Interviewer: The target is the archaeal large ribosomal subunit protein uL13: MVTVIDGRNLIHGRLASVVAERIMDGEEIVVLNAEAIVITGVKEQVFADFKAKVDRGDTTKRKGPFYPRRADLLFKRCVRGMIPWTTTSGRDAYRRLHVFVGTPKQFQDCEKERPEEACRKITGKYTTLGAVSKFLGSNVR

The starting design is a 66-residue minibinder: GAEELYEANKRLIRRVRRGELSAEEAERRVEELARQMYELARQGEDPREIRGRAEMYKYIVRRILQ

Here is the predicted structure of the unmutated complex.
Amino acid sequence: MVTVIDGRNLIHGRLASVVAERIMDGEEIVVLNAEAIVITGVKEQVFADFKAKVDRGDTTKRKGPFYPRRADLLFKRCVRGMIPWTTTSGRDAYRRLHVFVGTPKQFQDCEKERPEEACRKITGKYTTLGAVSKFLGSNVR
Amino acid sequence: GAEELYEANKRLIRRVRRGELSAEEAERRVEELARQMYELARQGEDPREIRGRAEMYKYIVRRILQ
Repeated sequence: MVTVIDGRNLIHGRLASVVAERIMDGEEIVVLNAEAIVITGVKEQVFADFKAKVDRGDTTKRKGPFYPRRADLLFKRCVRGMIPWTTTSGRDAYRRLHVFVGTPKQFQDCEKERPEEACRKITGKYTTLGAVSKFLGSNVR
Repeated sequence: GAEELYEANKRLIRRVRRGELSAEEAERRVEELARQMYELARQGEDPREIRGRAEMYKYIVRRILQ
């Protein structure tokens, strides 16, 4: 059974940790609306933090890691950083995770989960993964 | 065994998410569980898996506390 999560207004780090734990336990998970996932913090600082990751890849092209700019890939990469990606079980878990910008037609009518652990009242400054993606130069919203 | 430690980490994570522990106590507990997992990994057949999970649980707790 595939678990479908509506990512809209869910907290980035909290959602990523919930997803990481569940895929390592064998769940197959689809995350929708990745561009609408919320990142708490000062927008300019969040943008700078992500930009630094991109710049490390660009400035060390021969040996540096490539860092994605699309919102869906950004979320999936965040989850990868939380799991033992280099092990067989970690790679298998990573393959069970599917992330999308927006909501593909095949998922429009299905039942969707919103993990309570990632649903927190936002009381301070925040931005979205979509805004980060746009800042990094992605053409996909 | 390893599964018991995995379950202990999951229980800890749930408590941290609920705000039931101070940051200092949450960090102390996840490090102690990790230490036990590293010891089990030195003895077990799946040392990379056990160590990788220990790192994952520590990372998750620290991300929640940020």

Designer: All structures here, and all judgments of how a change affects binding, are computed rather than measured.

Interviewer: Could changing the binder's Met56 to Tyr strengthen binding?

Designer: No, it is predicted to reduce binding. Met56, on the binder's third helix, rests against a hydrophobic patch formed by the target's Met24, Ile83 and Pro84. With tyrosine, no reliable binding arrangement emerges. A broad, rigid ring may fit this patch less easily than a flexible chain.

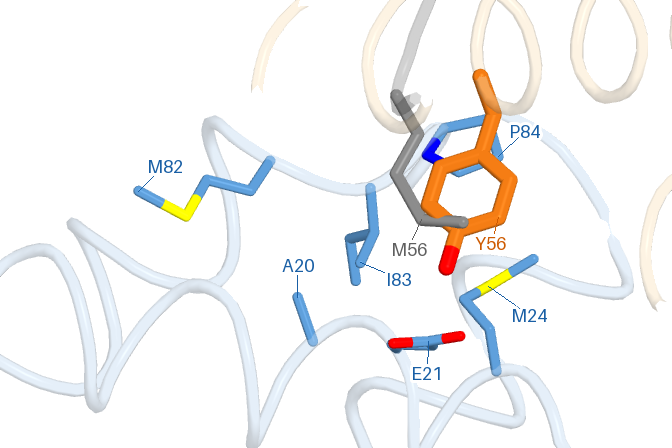
Met56 to Tyr, with the old side chain in gray, the new one in orange, and target residues including Met24, Ile83 and Pro84 in blue. Only one of the repeated predictions is pictured each time, with dashes for its possible hydrogen bonds; some don't hold up in repeat predictions, and the text doesn't count them.

Interviewer: Is the Arg17 to Asn variant better, worse or the same as the baseline?

Designer: Worse, by prediction. From the first helix, Arg17 forms a salt bridge with the target's Glu21, hydrogen bonds to its Ser17 and lies against its Val18 and Glu117. The variant's placement is uncertain, but asparagine is short and neutral, so it probably cannot replace those interactions.

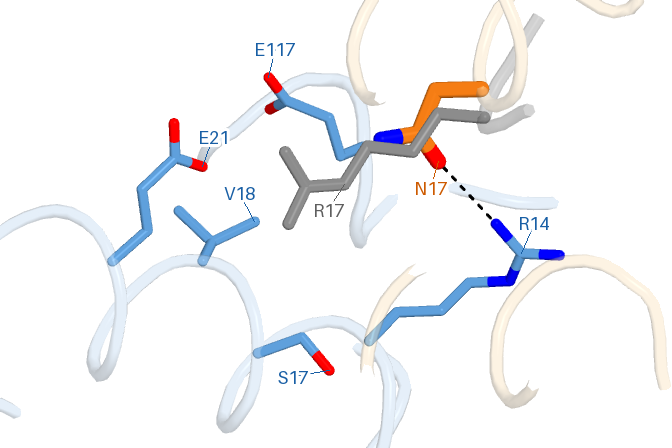
Arg17 to Asn, beside the target's Ser17, Val18, Glu21 and Glu117.

Interviewer: Does Glu49 to Arg make this a better or a worse binder?

Designer: A far worse binder, as modelled. Glu49, on the third helix, hydrogen bonds to the target's Ser89. Arginine reverses the charge and puts a longer hydrogen-bond donor in place of an acceptor. That could disrupt the link, though there is no dependable structure to confirm it.

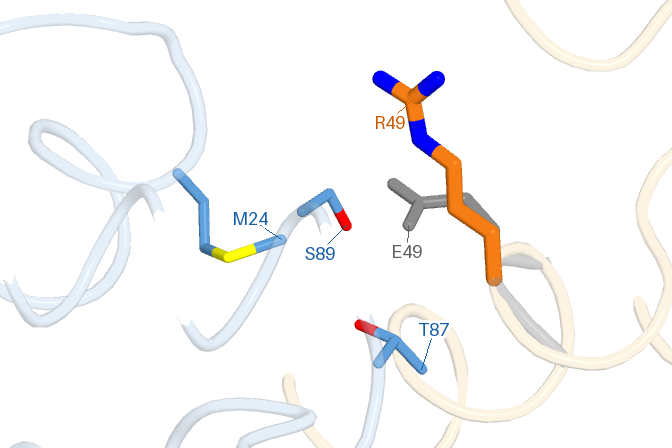
Glu49 to Arg, laid onto the baseline pose near the target's Met24, Thr87 and Ser89.

Interviewer: Suppose Met56 is changed to Asp. What happens to binding?

Designer: It is expected to weaken. The variant cannot be placed with confidence. Burying a carboxylate against the target's Met24, Ile83 and Pro84 would strip it of water, and would presumably also sacrifice methionine's hydrophobic contact.

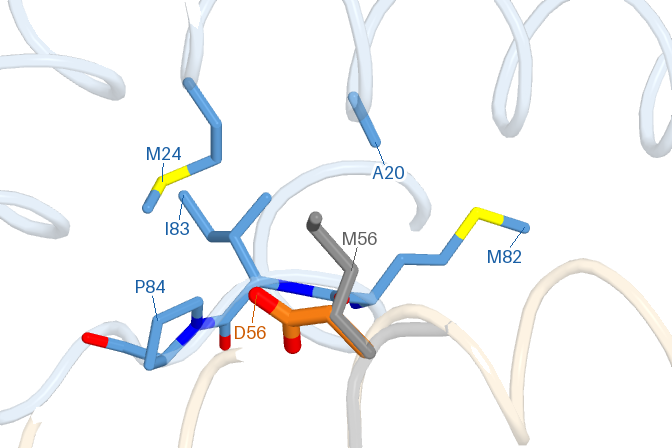
Met56 to Asp, laid onto the baseline pose by the target's Met24, Ile83 and Pro84.

Interviewer: Verdict on Glu49 to Gln?

Designer: Strongly detrimental in the prediction. Glutamine has nearly the same shape as glutamate and could in principle still hydrogen bond to the target's Ser89, yet no clear pose results. This suggests that the negative charge itself matters in this baseline.

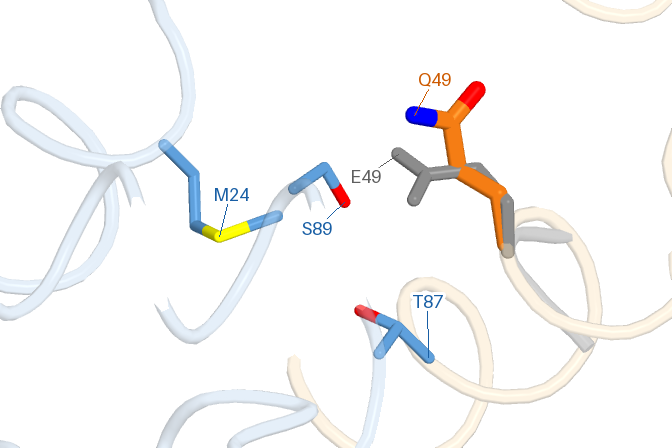
Glu49 to Gln, superimposed on the baseline pose beside the target's Thr87 and Ser89.

Interviewer: Could Glu49 to Phe boost binding?

Designer: No, predicted binding falls sharply, and the binder's position is unresolved. Phenylalanine's ring cannot take over the hydrogen bond to the target's Ser89. Arginine, glutamine and phenylalanine differ widely, so losing the carboxylate is the simplest shared explanation.

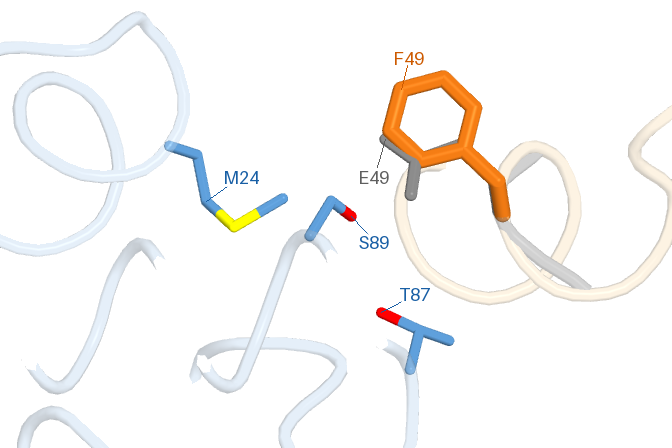
Glu49 to Phe, laid onto the baseline pose with the target's Met24, Thr87 and Ser89.

Interviewer: Is Arg63 to Leu better, worse or the same as the baseline?

Designer: Far worse, as computed. Arg63, late in the third helix, leans on the target's Met82. Leucine would seem a reasonable partner for methionine, but the variant has no trustworthy pose, and that contact alone does not explain the drop.

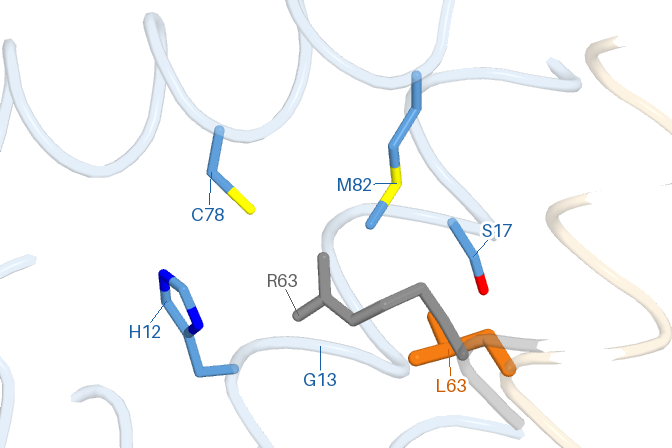
Arg63 to Leu, near the target's Gly13, Cys78 and Met82.

Interviewer: Does Arg63 to Met give a better or a worse binder?

Designer: A worse one, according to the prediction. Methionine keeps a long, flexible chain to offer the target's Met82, but again the placement is unclear. Since both neutral replacements lose ground, this baseline may depend on arginine's reach or charged tip.

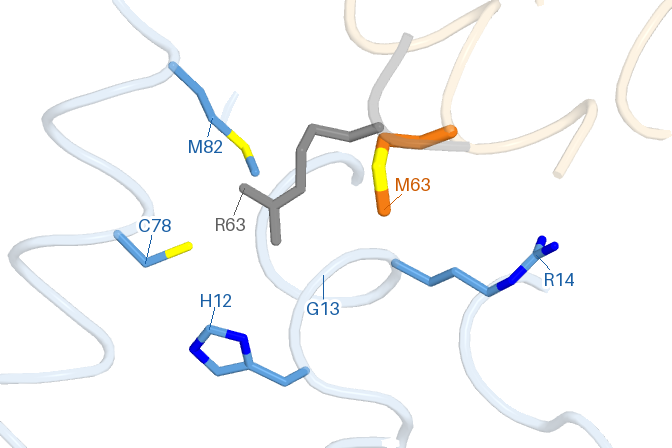
Arg63 to Met, alongside the target's Gly13, Arg14, Cys78 and Met82.

Interviewer: Suppose Gly52 to Arg is introduced. What happens?

Designer: Binding is predicted to weaken greatly. Gly52, on the third helix, only grazes the target's Pro84. Having no side chain may let the helix approach that loop closely, where arginine would crowd it. The variant yields no convincing complex to check this against.

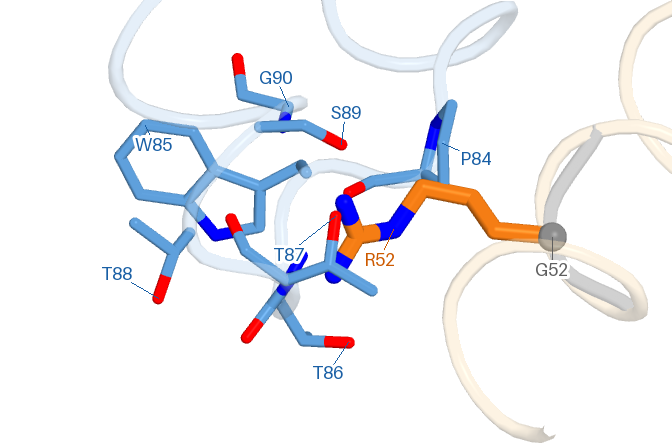
Gly52 to Arg, laid onto the baseline pose beside target residues Pro84 through Gly90.

Interviewer: Verdict on Arg17 to Ala?

Designer: Detrimental, as modelled, with no settled pose. Alanine suits a helix, but its methyl group can neither pair with the target's Glu21 nor hydrogen bond to its Ser17. As with asparagine, lost length and charge are the likely cause.

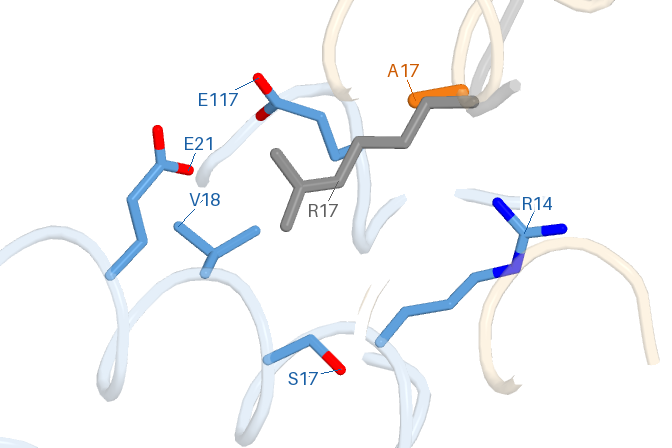
Arg17 to Ala, facing the target's Ser17, Val18, Glu21 and Glu117.

Interviewer: Could Gly52 to Leu improve binding?

Designer: No, it is expected to reduce binding severely. Leucine might in principle make hydrophobic contact with the target's Pro84, but no reliable arrangement appears. With both a charged and a nonpolar replacement faring badly, I infer a shortage of space.

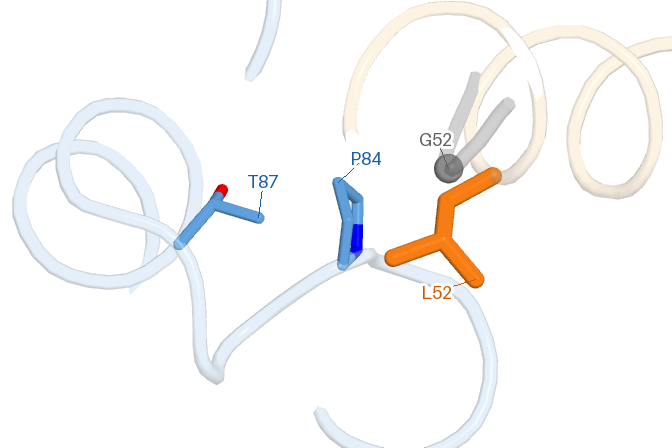
Gly52 to Leu, next to the target's Pro84 and Thr87.

Interviewer: Is Tyr59 to Arg better, worse or the same as the baseline?

Designer: Far better in the prediction, and it becomes the new baseline. Tyr59, on the third helix, simply rests against the target's Met82. Arginine keeps that contact and adds hydrogen bonds to the backbone of the target's Gly81 and Met82, while the binder's Arg63 gains contact with the target's Gly13.

Gly81 and Met82 lie at the end of a target helix, where backbone carbonyls often lack partners. Arginine's donors and positive charge suit such a site, which plausibly explains the gain.

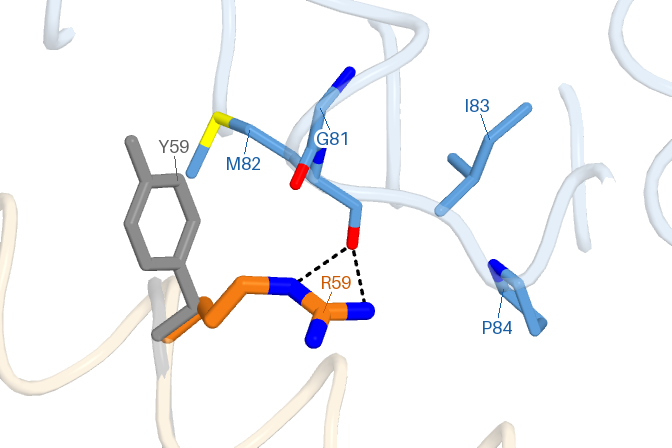
Tyr59 to Arg, with the target's Gly81, Met82, Ile83 and Pro84.

Interviewer: With Arg59 in place, does Met56 to Ile make a better or a worse binder?

Designer: A better binder, by prediction, and the change is carried forward. Isoleucine stays against the target's Ile83 and Pro84 but trades its Met24 for its Met82, and the binder shifts. The binder's Arg14 gains a salt bridge with the target's Glu21, and the binder's Arg17 gains packing and a backbone hydrogen bond with the target's own Arg14.

In exchange, binder Lys10 loses its salt bridge to target Asp25, binder Glu49 its hydrogen bond to target Ser89, and binder Arg53 its hydrogen bond to the backbone of target Met24. The compact, branched side chain seems to favor a different seating that outweighs these losses.

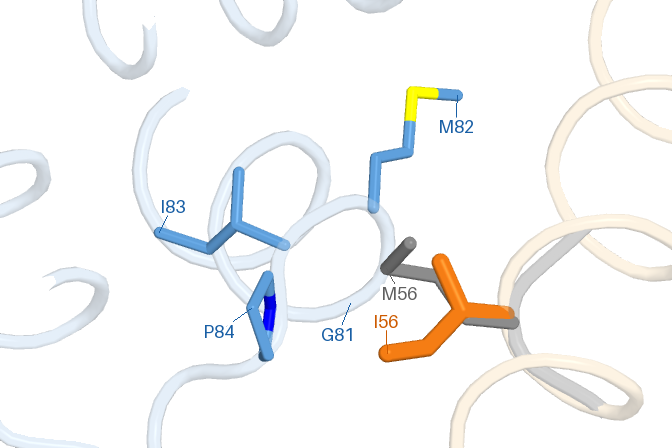
Met56 to Ile, with the old binder laid onto the new pose by the target's Met82, Ile83 and Pro84.

Interviewer: Suppose Arg63 to Leu is introduced into this baseline. What happens to binding?

Designer: It is predicted to improve, so Leu63 joins the baseline. In this pose, Arg63 touches the target's Cys78 and Met82 but sits near the positive charge of its Lys53. Leucine keeps the Met82 contact and probably relieves that repulsion. The same change is very unfavorable in the starting design, so its value appears to depend on the setting that Arg59 and Ile56 provide.

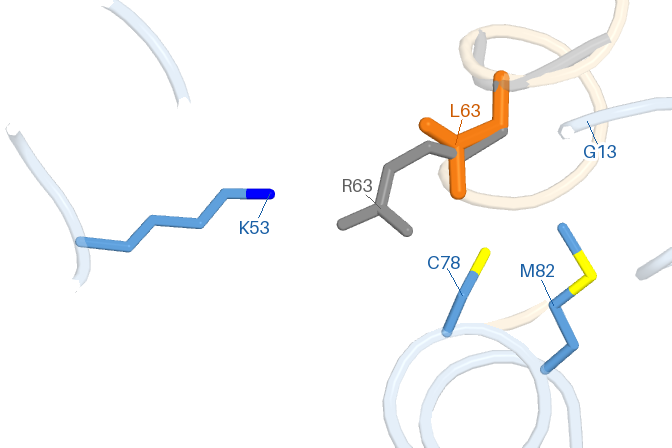
Arg63 to Leu, among the target's Gly13, Lys53, Cys78 and Met82.

Interviewer: Verdict on Ile60 to Tyr?

Designer: Highly detrimental, as computed. Ile60, on the third helix, sits against the target's Met82. Tyrosine retains that contact, reaches the target's Ser17 and hydrogen bonds to the Met82 backbone, so the contacts do not account for the loss. Accommodating the larger ring may cost more than the added interactions return.

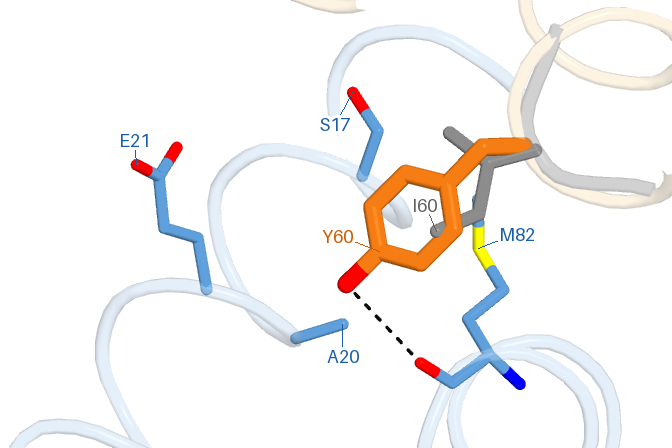
Ile60 to Tyr, near the target's Ser17, Ala20, Glu21 and Met82.

Interviewer: Could changing Ile56 to Met boost binding, now that Leu63 is present?

Designer: No, modelled binding drops steeply, and Ile56 stays. Methionine touches the target's Met24, Met82 and Ile83, giving up its Pro84, and the pose shifts. The earlier polar links of the binder's Lys10, Glu49 and Arg53 return. However, binder Arg14 loses its salt bridge with target Glu21, and binder Arg17 loses its backbone hydrogen bond with target Arg14 and its contact with target Val18. This near reversal supports the idea that position 56 steers how the whole binder sits.

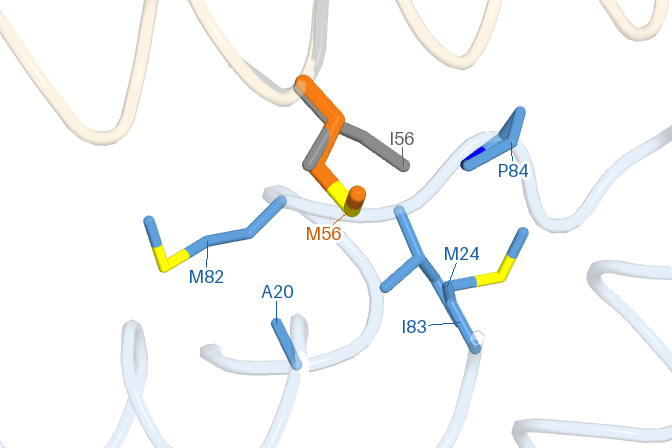
Ile56 to Met, with the old binder laid onto the new pose by the target's Met24, Met82, Ile83 and Pro84.

Interviewer: Is Arg17 to Tyr better, worse or the same as the baseline?

Designer: Far worse, by prediction. Here the binder's Arg17 has salt bridges with the target's Glu21 and Glu117, a hydrogen bond to its Ser17, backbone hydrogen bonds with its Arg14 and Arg120, and contact with its Val18. The variant cannot be positioned reliably. Tyrosine supplies bulk, but a neutral ring is presumably a poor substitute between two carboxylates.

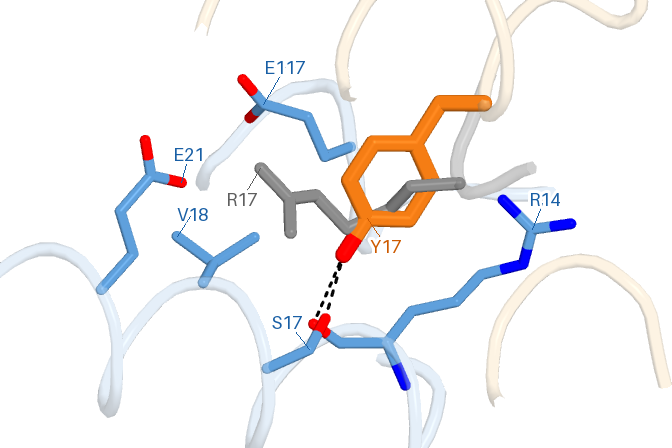
Arg17 to Tyr, beside the target's Arg14, Ser17, Val18, Glu21 and Glu117.

Interviewer: Which design ranks highest overall?

Designer: The one combining Tyr59 to Arg, Met56 to Ile and Arg63 to Leu. It is predicted to bind far better than the start, with a confidently modelled interface.

Its sequence is: GAEELYEANKRLIRRVRRGELSAEEAERRVEELARQMYELARQGEDPREIRGRAEIYKRIVRLILQ

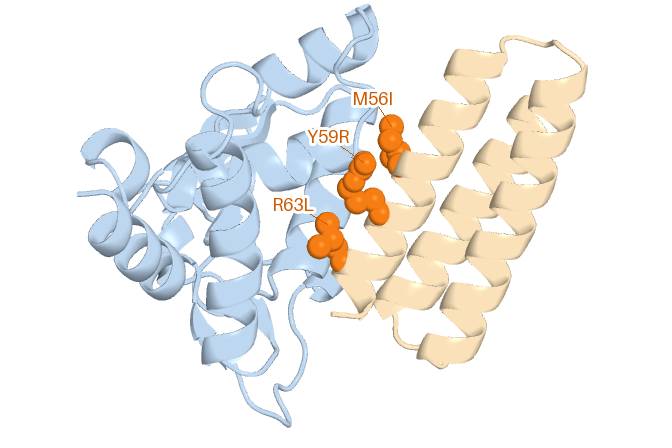
The whole final complex, with the target in pale blue, the binder in pale orange and the side chains that differ from the start as orange spheres.

Interviewer: What does this target want from a binder?

Designer: The predictions favor aliphatic side chains around the target's Met82, supplied by the binder's Ile56, Ile60 and Leu63, with Ile56 also covering the target's Ile83 and Pro84. Beside them, they favor arginine at binder position 59, hydrogen bonding to the backbone of the target's Gly81. Leu63 is favored only in the variant that already has Arg59 and Ile56.

On the first helix, they favor a long, positive side chain at position 17, facing the target's Glu21 and Glu117. The binder's Arg14 and Arg18 add salt bridges to those glutamates, its Ile64 meets the target's Arg14 and Ser17, and its Gln66 makes a backbone hydrogen bond with the target's Thr40, though no variant tests these supporting positions.

The predictions argue against replacing the binder's Arg17, putting tyrosine at 60 or returning to methionine at 56. In the starting design, they also disfavor tyrosine or aspartate at 56, bulky residues at 52 and loss of the Glu49 carboxylate, although that residue's hydrogen bond is absent from the final pose.